# A minibinder against a DUF1801 domain-containing protein

The target was a DUF1801 domain-containing protein from Pseudomonadota, or possibly one domain of it.

Target sequence: MSGVVIVDNGEYDDIKDNMKAELVHRAKSILPGGEIVEMVVWRLPRPVAGSSHPYKYRLFFGRDGKRIVGFDNERGKGDHCHLDGKEYPYRFTSVNELMADFLAEVRKRMPT

Starting binder sequence: MKKKYKLNIKAKKSGKFIEVEISPDEDAKEYDSIEEIKKDFEKFIKELEKDANENELKAIEVMKEMFSISIKQLQ

A model of the two together, with the target as the first chain:
Amino acid sequence: MSGVVIVDNGEYDDIKDNMKAELVHRAKSILPGGEIVEMVVWRLPRPVAGSSHPYKYRLFFGRDGKRIVGFDNERGKGDHCHLDGKEYPYRFTSVNELMADFLAEVRKRMPT
Amino acid sequence: MKKKYKLNIKAKKSGKFIEVEISPDEDAKEYDSIEEIKKDFEKFIKELEKDANENELKAIEVMKEMFSISIKQLQ
């Protein structure tokens, strides 16, 4: 690891229910200031409870171990996002739009 | 006296997407200017695009956005 702690063992709790996940996208950036941007998307054979689509994802932007922007649909909570400590419902349309929406929120919180 | 910029750009093709890591770790390549970083990135991107399939092209667009964010912070 490049001097930054990145916890990703390639499994989620839901995968232990014998669902096979296929990795669709993974990207990671460690910004010069130490912030972490991480995007992971899996495709499942069936939609996870709380979602109407087969994609499971976790998109994370954080500093000092604290999440600033998060988009996920883990643990049956449906599609949602976390912006500056507040949680909002998120309307999933596509993986491409998901990633674009996430990066737009990250960009808003970067110095100009 | 001399300002150096450190950035690693790593990518691995998987046939479905390109796995990307951009980080300023201890083993990062040193550059004398942001322009040198952009030049290396552009060269790297051209190589990835050569035989990229539709999914990989989408991943490359995400990679460009992540790079833009990293570069903006260096400026």
């Amino acid at each position: 690891m490049s001097g930054v702690v990145i916890v990703d063992n390639g499994e989620y709790d839901d995968i232990k229910d014998n669902m096979k996940a296929e990795l669709v996208h993974r990207a990671k950036s460690i910004l010069p200031g130490g912030e972490i941007v991480e995007m992971v998307v899996w495709r499942l054979p069936r939609p996870v409870a709380g979602s109407s689509h087969p994609y499971k994802y976790r998109l994370f932007f954080g500093r000092d171990g604290k999440r600033i922007v998060g988009f996920d649909n883990e643990r049956g909570k449906g599609d949602h996002c976390h912006l500056d400590g507040k949680e909002y419902p998120y309307r999933f349309t596509s993986v491409n739009e998901l990633m674009a929406d996430f990066l737009a929120e990250v960009r808003k919180r970067m110095p100009t | 006296m001399k300002k150096k910029y450190k950035l690693n750009i790593k990518a691995k093709k998987s046939g479905k997407f390109i796995e990307v890591e951009i980080s300023p770790d201890e083993d990062a390549k040193e550059y004398d200017s942001i322009e040198e970083i952009k030049k290396d990135f552009e060269k790297f991107i051209k190589e990835l695009e050569k035989d990229a399939n539709e999914n990989e092209l989408k991943a490359i667009e995400v990679m460009k956005e992540m790079f833009s964010i990293s570069i903006k912070q260096l400026q």

All the structures and binding outcomes here came from computation, and none was measured.

## The binder's second strand and second helix

Trial 1 made two substitutions in the starting binder, our initial baseline: E to K at position 19 and D to E at position 25. E19, on the second strand, formed a salt bridge with the target's R26, while D25, in a loop, had no lasting contact. Predicted affinity fell. The variant could not be placed reliably on the target, perhaps because lysine brought a positive charge up to an arginine.

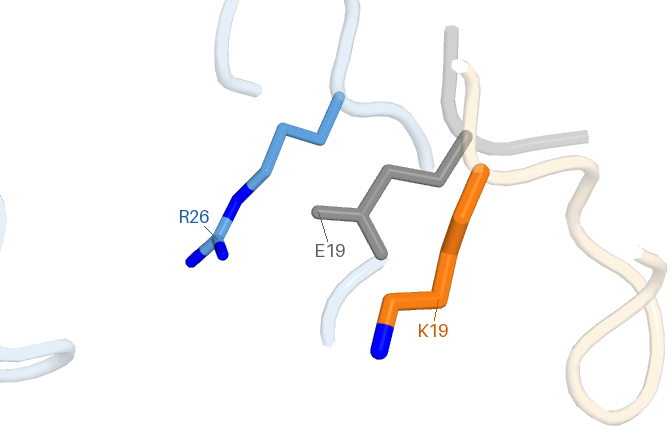
E to K at position 19 near R26, overlaid on the earlier pose, with the old side chain gray, the new one orange and target residues blue. Throughout, dashed lines are the polar contacts of just the one model drawn; the text follows the consensus of the predictions, so the two can differ.

Trial 2 returned to that salt bridge with E to F at position 19, adding E to D at position 21, which only grazed the target's K28. The pair underperformed in silico and left the binding mode uncertain. Both substitutions may have drawn negative charge away from the target's basic residues, one by removing it and the other by shortening its reach.

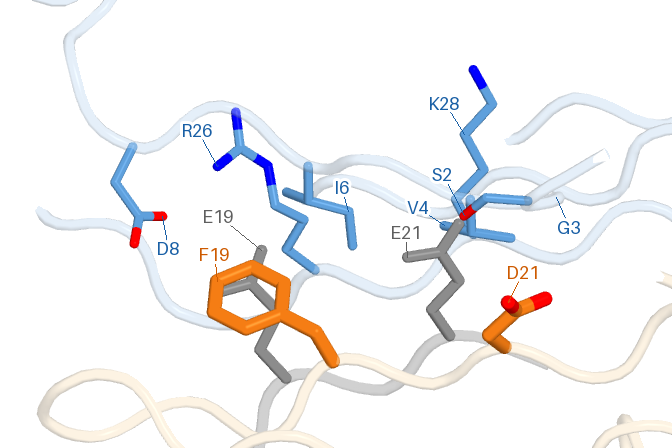
E to F at position 19 and E to D at position 21, with target R26 and K28.

Trial 3 moved to the second helix, with E to V at position 65 and L to K at position 74. E65 lay against the target's L103 and paired with R107, and L74 rested on its P32. These substitutions were expected to reduce affinity, and no dependable complex emerged. Valine is short and poorly suited to helices, while lysine put a charge at a nonpolar contact. Either might have mattered.

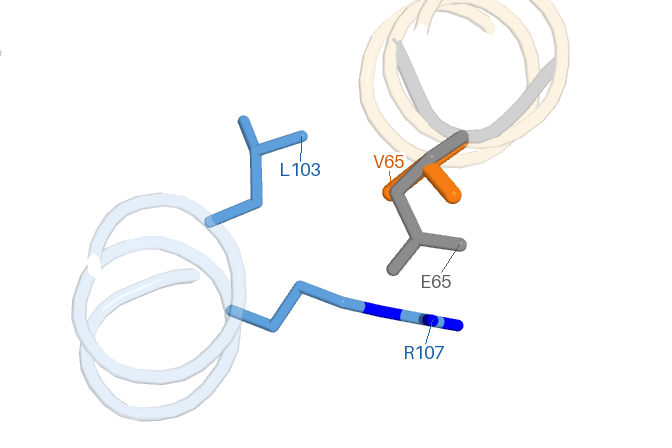
E to V at position 65, with target L103 and R107.

In trial 4 we had E to L at position 21, at the fringe of the target's K28, and S to N at position 23, which touched its I30. Predicted affinity dropped. With the new placement unresolved, the contacts offered no clear explanation.

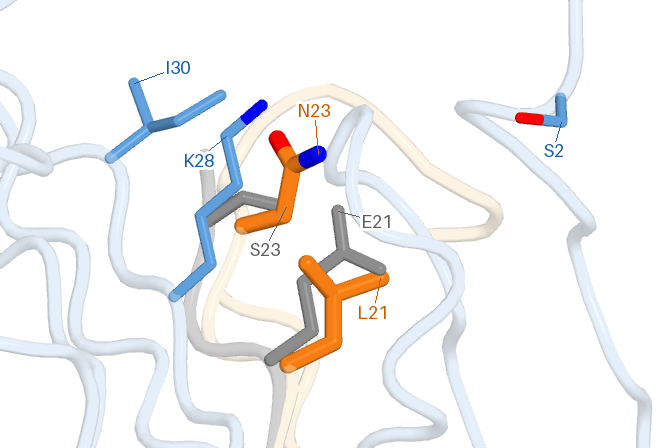
E to L at position 21 and S to N at position 23, with target K28 and I30.

Trial 5 changed neighbors on the helix, I to F at position 69 and S to I at position 70. I69 met the target's L31 and M110, and S70 hydrogen-bonded to its S29. The variant underperformed in silico, without a trustworthy pose. Isoleucine has no hydroxyl to keep that bond, and the added bulk may have crowded the helix.

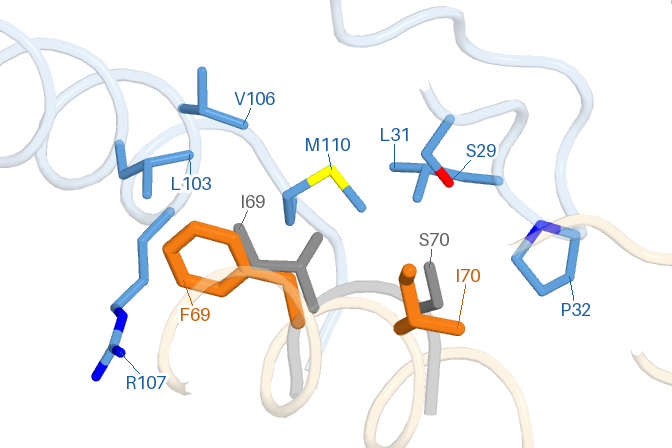
I to F at position 69 and S to I at position 70, with target S29, L31 and M110.

Trial 6 tried E to P at position 65, opposite the target's L103 and R107, and L to V at position 74, opposite its P32. Down went the predicted affinity, and the docking was again doubtful. Proline cannot donate a backbone hydrogen bond, so a distorted helix was a plausible cause.

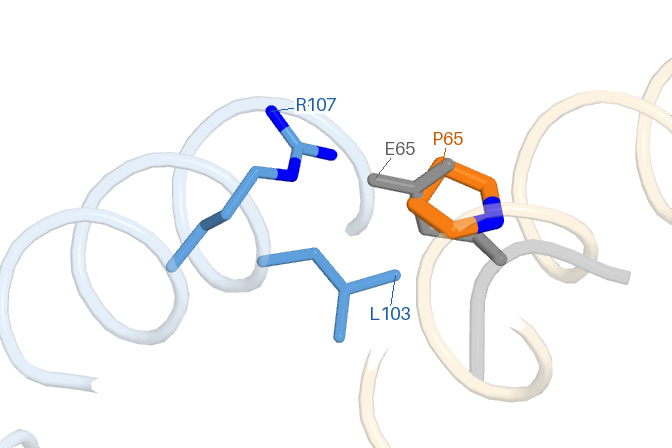
E to P at position 65, with target L103 and R107.

Trial 7 combined I to A at position 18 with E to H at position 21, residues that merely brushed the target's R26 and K28, respectively. This was expected to reduce affinity, and no convincing complex formed. Such light contacts explained little, though alanine may have weakened the strand itself.

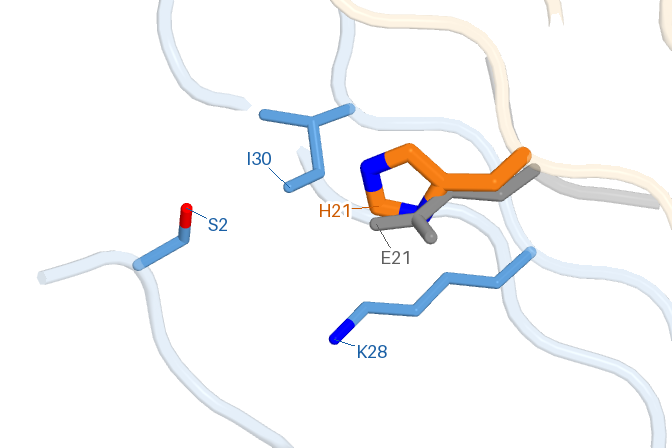
E to H at position 21, with target S2, K28 and I30.

## The helix face and the strand beside it

Trial 8 was a single substitution, M to L at position 66. The methionine reached from the helix to the target's A27, K28, S29 and M39. Predicted affinity rose, making this the new baseline. Leucine settled against the target's V37, and the binder's E19 lost its salt bridge to R26. The contacts did not obviously account for the gain, but a less flexible side chain may have suited this pose.

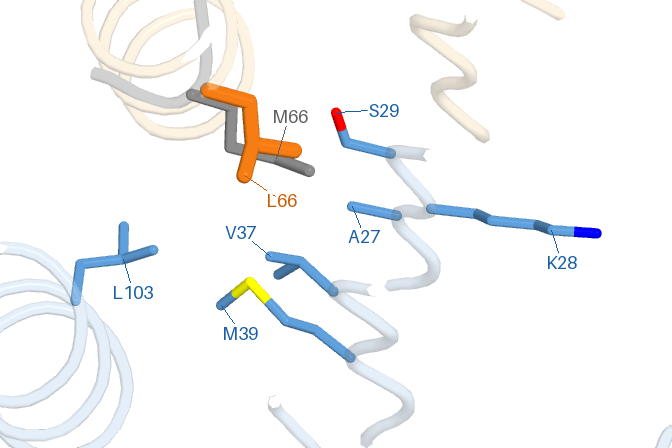
M to L at position 66, with target A27, V37 and M39.

Trial 9 introduced F to N at position 17 and E to R at position 19. In this baseline F17 covered the target's L23 and V24, and E19 leaned on L23. Predicted affinity fell sharply, and the pose was indeterminate. As with lysine earlier, a positive charge near the target's R26 was a suspect, although the asparagine's effect could not be separated out.

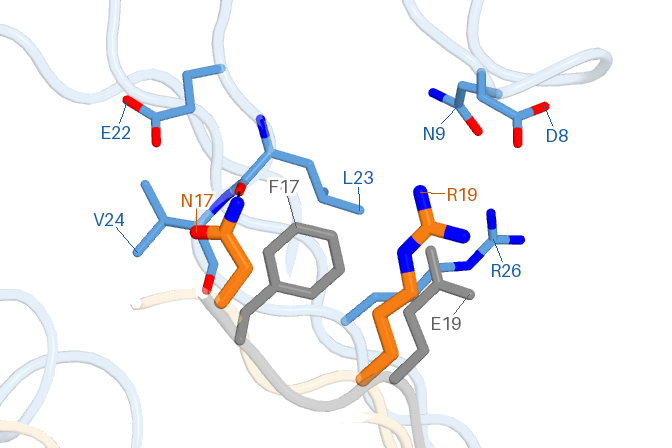
F to N at position 17 and E to R at position 19, with target L23, V24 and R26.

Trial 10 paired S to F at position 23, beside the target's I30, with V to L at position 62, which touched its H25, M39 and M99. The variant outperformed the baseline in silico, and both substitutions were kept.

F23 stayed on I30, while L62 now met N96, M99, A100 and L103 along the target's helix. The binder repositioned, and its I18 gained backbone hydrogen bonds to the target's V24 and R26, although contacts from binder V20, I22 and S68 were lost. Longer strand pairing and better nonpolar cover of the target's helix probably both helped.

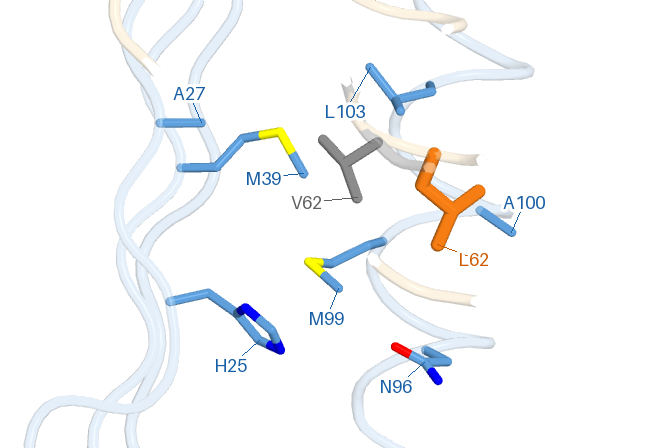
V to L at position 62, with target N96, M99, A100 and L103.

Trial 11 made V to F at position 20 and L to M at position 66. The backbone of V20 paired with the target's R26 and K28, and L66 contacted its S29, V37 and L103. A large drop in predicted affinity followed, with no credible pose. Methionine had been accommodated in the starting design, so suspicion fell more on the bulky ring in the middle of the paired strand.

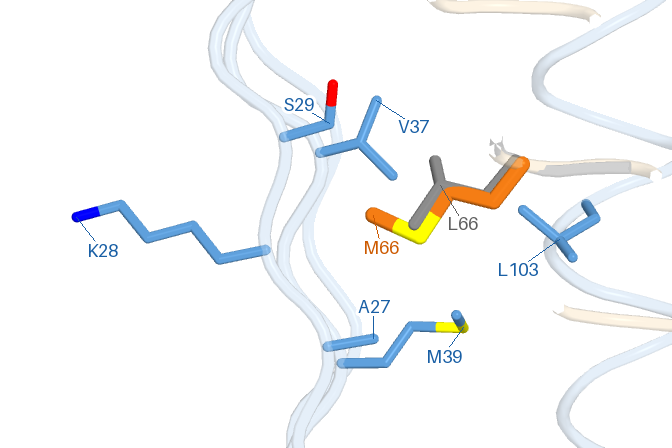
L to M at position 66, with target S29, V37 and L103.

Trial 12 brought K to Q at position 16, a loop residue salt-bridged to the target's E22, and F to H at position 23, against its I30. These were expected to reduce affinity greatly, and the complex was poorly defined. Losing a charge pair while making a nonpolar contact more polar may have loosened both ends of the strand.

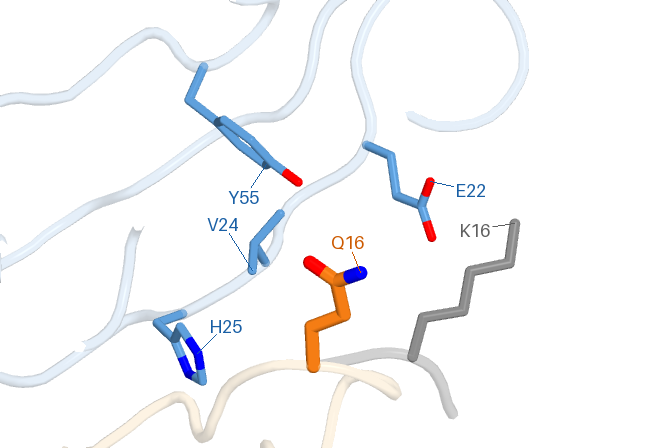
K to Q at position 16, overlaid on the earlier pose, with target E22 and V24.

Trial 13 joined N to D at position 55 with L to M at position 66. N55, on the helix, hydrogen-bonded to the target's N96, and L66 still sat against S29, V37 and L103. Predicted affinity rose, and the baseline took on both substitutions.

D55 kept the bonds to N96, and M66 spread across the target's A27, K28, V37, M39 and L103. Binder S70 and Q73 gained contacts with L31 and E35, while F23, M63 and Q73 lost others. Flexible methionine may have fitted the repositioned binder better than the original one, but the aspartate could equally have supplied the gain.

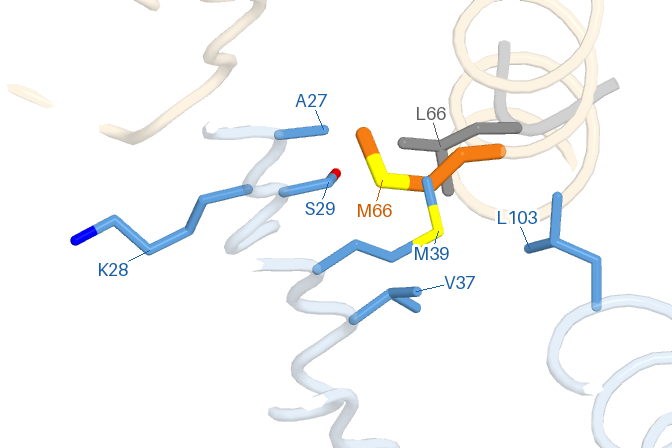
L to M at position 66, with target A27, K28, V37, M39 and L103.

## The strand pairing and the helix opposite R107

Trial 14 made V to L at position 20, P to V at position 24 and E to F at position 65. V20 paired with the target's R26 and K28, P24 touched its I30, and E65 met L103 and formed a salt bridge with R107. The variant underperformed badly in silico.

L20 kept the backbone bonds, V24 contacted the target's P32, and F65 lay across L103, A104 and R107. However, binder I18 lost its backbone bond to the target's V24 and its contact with H25. Leucine favors strands less than valine does and may have unsettled the neighboring pairing.

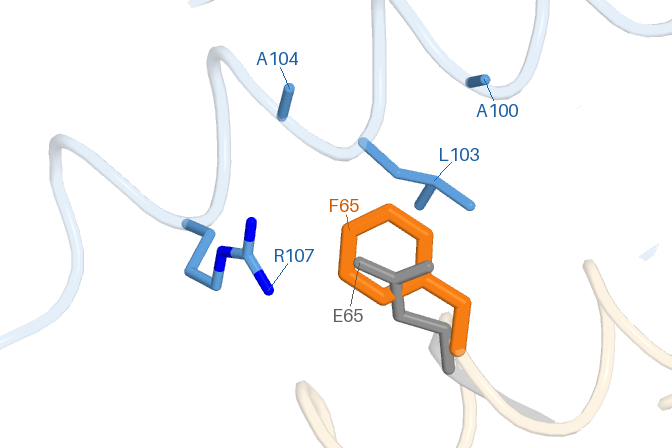
E to F at position 65, with target L103, A104 and R107.

Trial 15 tested L to M at position 7 and I to L at position 22. L7, on the first strand, skimmed the target's L31, and the backbone of I22 paired with its K28 and I30. Predicted affinity fell steeply.

M7 had no persistent contact, while L22 retained the pairing and added a backbone bond to S29. Binder F23 regained I30, but D55, L62 and S70 each lost an interaction. Reshaping these side chains may have altered how the binder held its helix against the target.

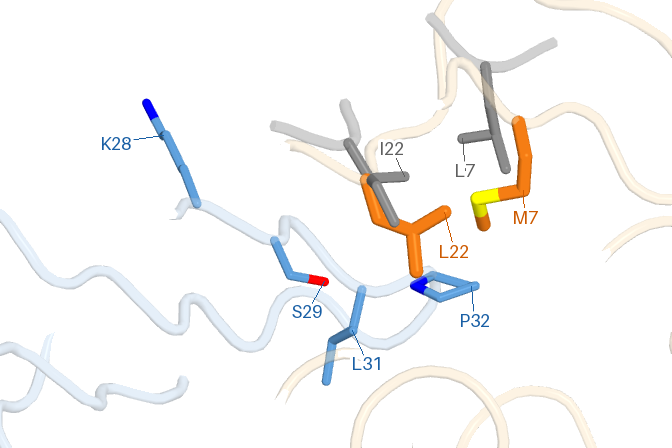
I to L at position 22 and L to M at position 7, with target K28, S29 and L31.

Trial 16 combined V to L at position 20, in the strand pairing, with I to V at position 69 and L to I at position 74. I69 rested on the target's V106 and M110, and L74 on its P32. The set was expected to reduce affinity substantially and gave no reliable structure of the complex. Besides the change to the strand, a shorter residue at 69 may have left nonpolar surface uncovered.

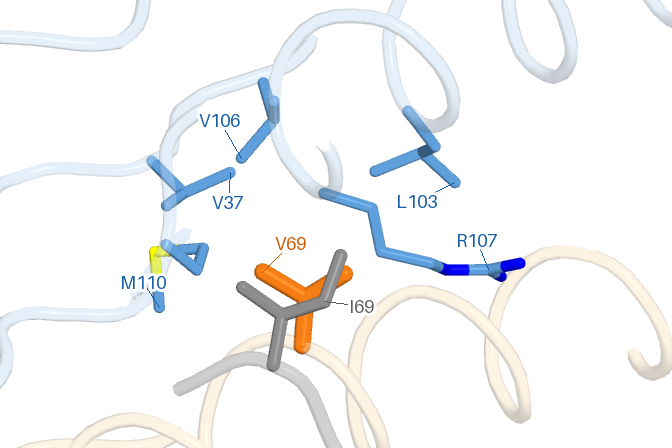
I to V at position 69, with target V106 and M110.

Trial 17 made V to E at position 20, E to D at position 21 and P to M at position 24. V20 paired with the target's strand, E21 now touched K28 and formed a salt bridge with R26, and P24 met I30. Predicted affinity plunged, and the placement was uncertain. Glutamate may have been a poor fit for valine's nonpolar site, and aspartate may have fallen short of R26.

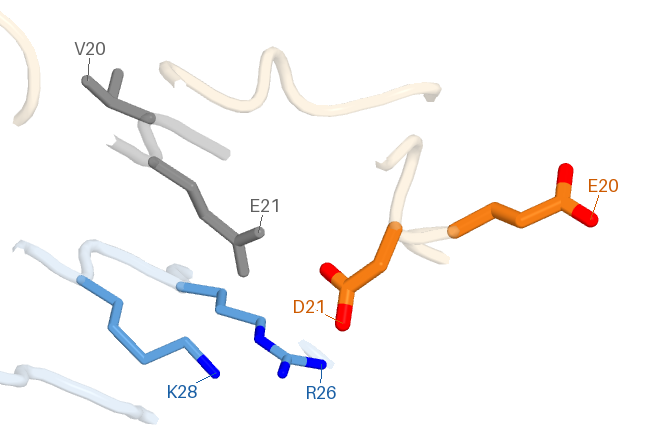
V to E at position 20 and E to D at position 21, overlaid on the earlier pose, with target R26 and K28.

Trial 18 took V to L at position 20, paired with the target's R26 and K28, and E to F at position 65, facing its L103 and R107. In silico, it underperformed by a wide margin.

The binder moved, with F65 against L103, R107 and M110. L20 stayed bonded to K28 but not R26, and binder I18 again came away from the target's V24 and H25. New contacts from binder F23, D55 and K58 apparently did not make up for the frayed pairing.

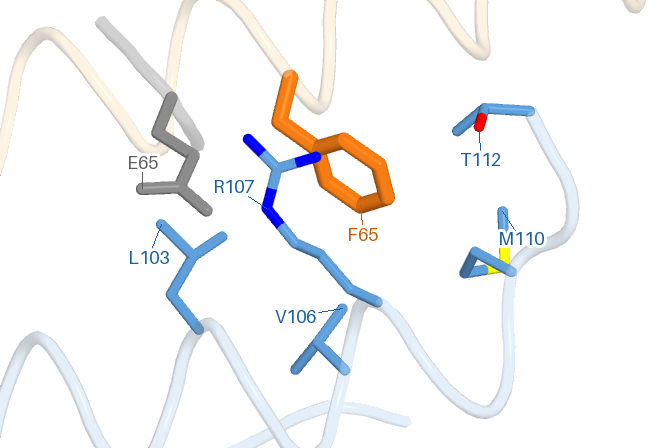
E to F at position 65, with target L103, R107 and M110.

Trial 19 made F to G at position 17, P to V at position 24 and E to F at position 65. F17 had stretched along the target's L23 to R26, P24 touched I30, and E65 engaged L103 and R107. The combination was expected to enhance affinity and became the baseline.

G17 hardly met the target, but binder V24 formed a backbone hydrogen bond with I30 and contacted L31 and P32. Valine has the backbone NH that proline lacks, which probably let the pairing extend. F65 lay on L103 and R107 without a salt bridge. Binder E19 reached L23 and Q73 reached G33, while S70 let go of L31 and Q73 of M110.

Trial 14 had shared the substitutions at 24 and 65, so the difference came from keeping V20, introducing G17, or both. The repeated losses when V20 was replaced pointed toward the valine.

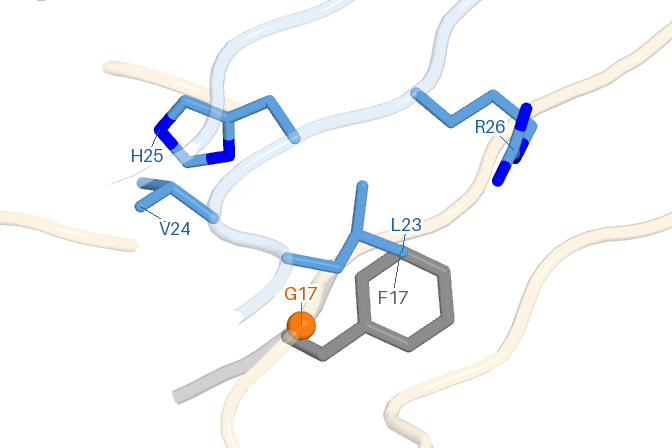
F to G at position 17, with target L23, V24, H25 and R26.

## What this target wants from a binder

The best design was the one from trial 19. It had a confidently modelled interface and far outperformed the start in silico, carrying G17, F23, V24, D55, L62 and F65, with position 66 back at methionine.

Final binder sequence: MKKKYKLNIKAKKSGKGIEVEIFVDEDAKEYDSIEEIKKDFEKFIKELEKDANEDELKAIELMKFMFSISIKQLQ

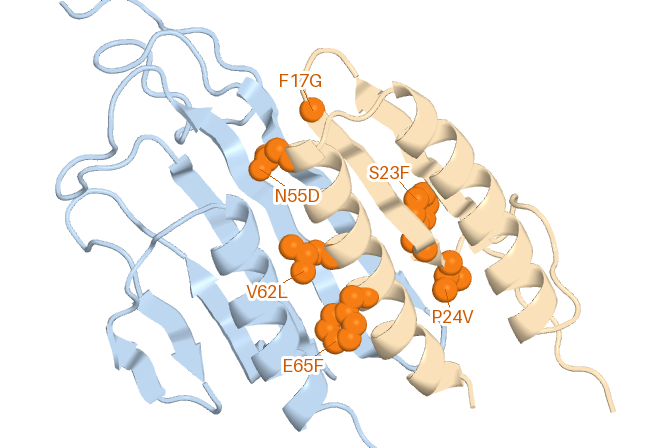
The whole final complex, with the target pale blue, the binder pale orange and the side chains that differed from the start as orange spheres.

The predictions favored a binder strand that extended the target's sheet, with I18, V20, I22 and V24 pairing backbone to backbone along the target's V24 to I30. Beta-branched residues suited these positions. Every variant that replaced V20 did much worse, although none changed it alone. Glutamates at 19 and 21 complemented the target's R26 and K28, and K16 sat by its E22. A large side chain was not required at 17.

On the binder's helix, the predictions favored nonpolar side chains: L62 against the target's M99 and A100, F65 against L103 and R107, M66 over A27, V37 and M39, I69 against V106, and L74 by P32. The choice between leucine and methionine at 66 appeared to depend on the rest of the design. Polar residues bordered this face, with binder D55 bonding to the target's N96, S70 to S29, and Q73 to the backbone from G33 to E35.

With the caution that these substitutions were all tested in combination, the predictions argued against a positive charge at 19, proline or valine at 65, replacing I69 or L74, and above all disturbing the strand pairing around V20 and I22.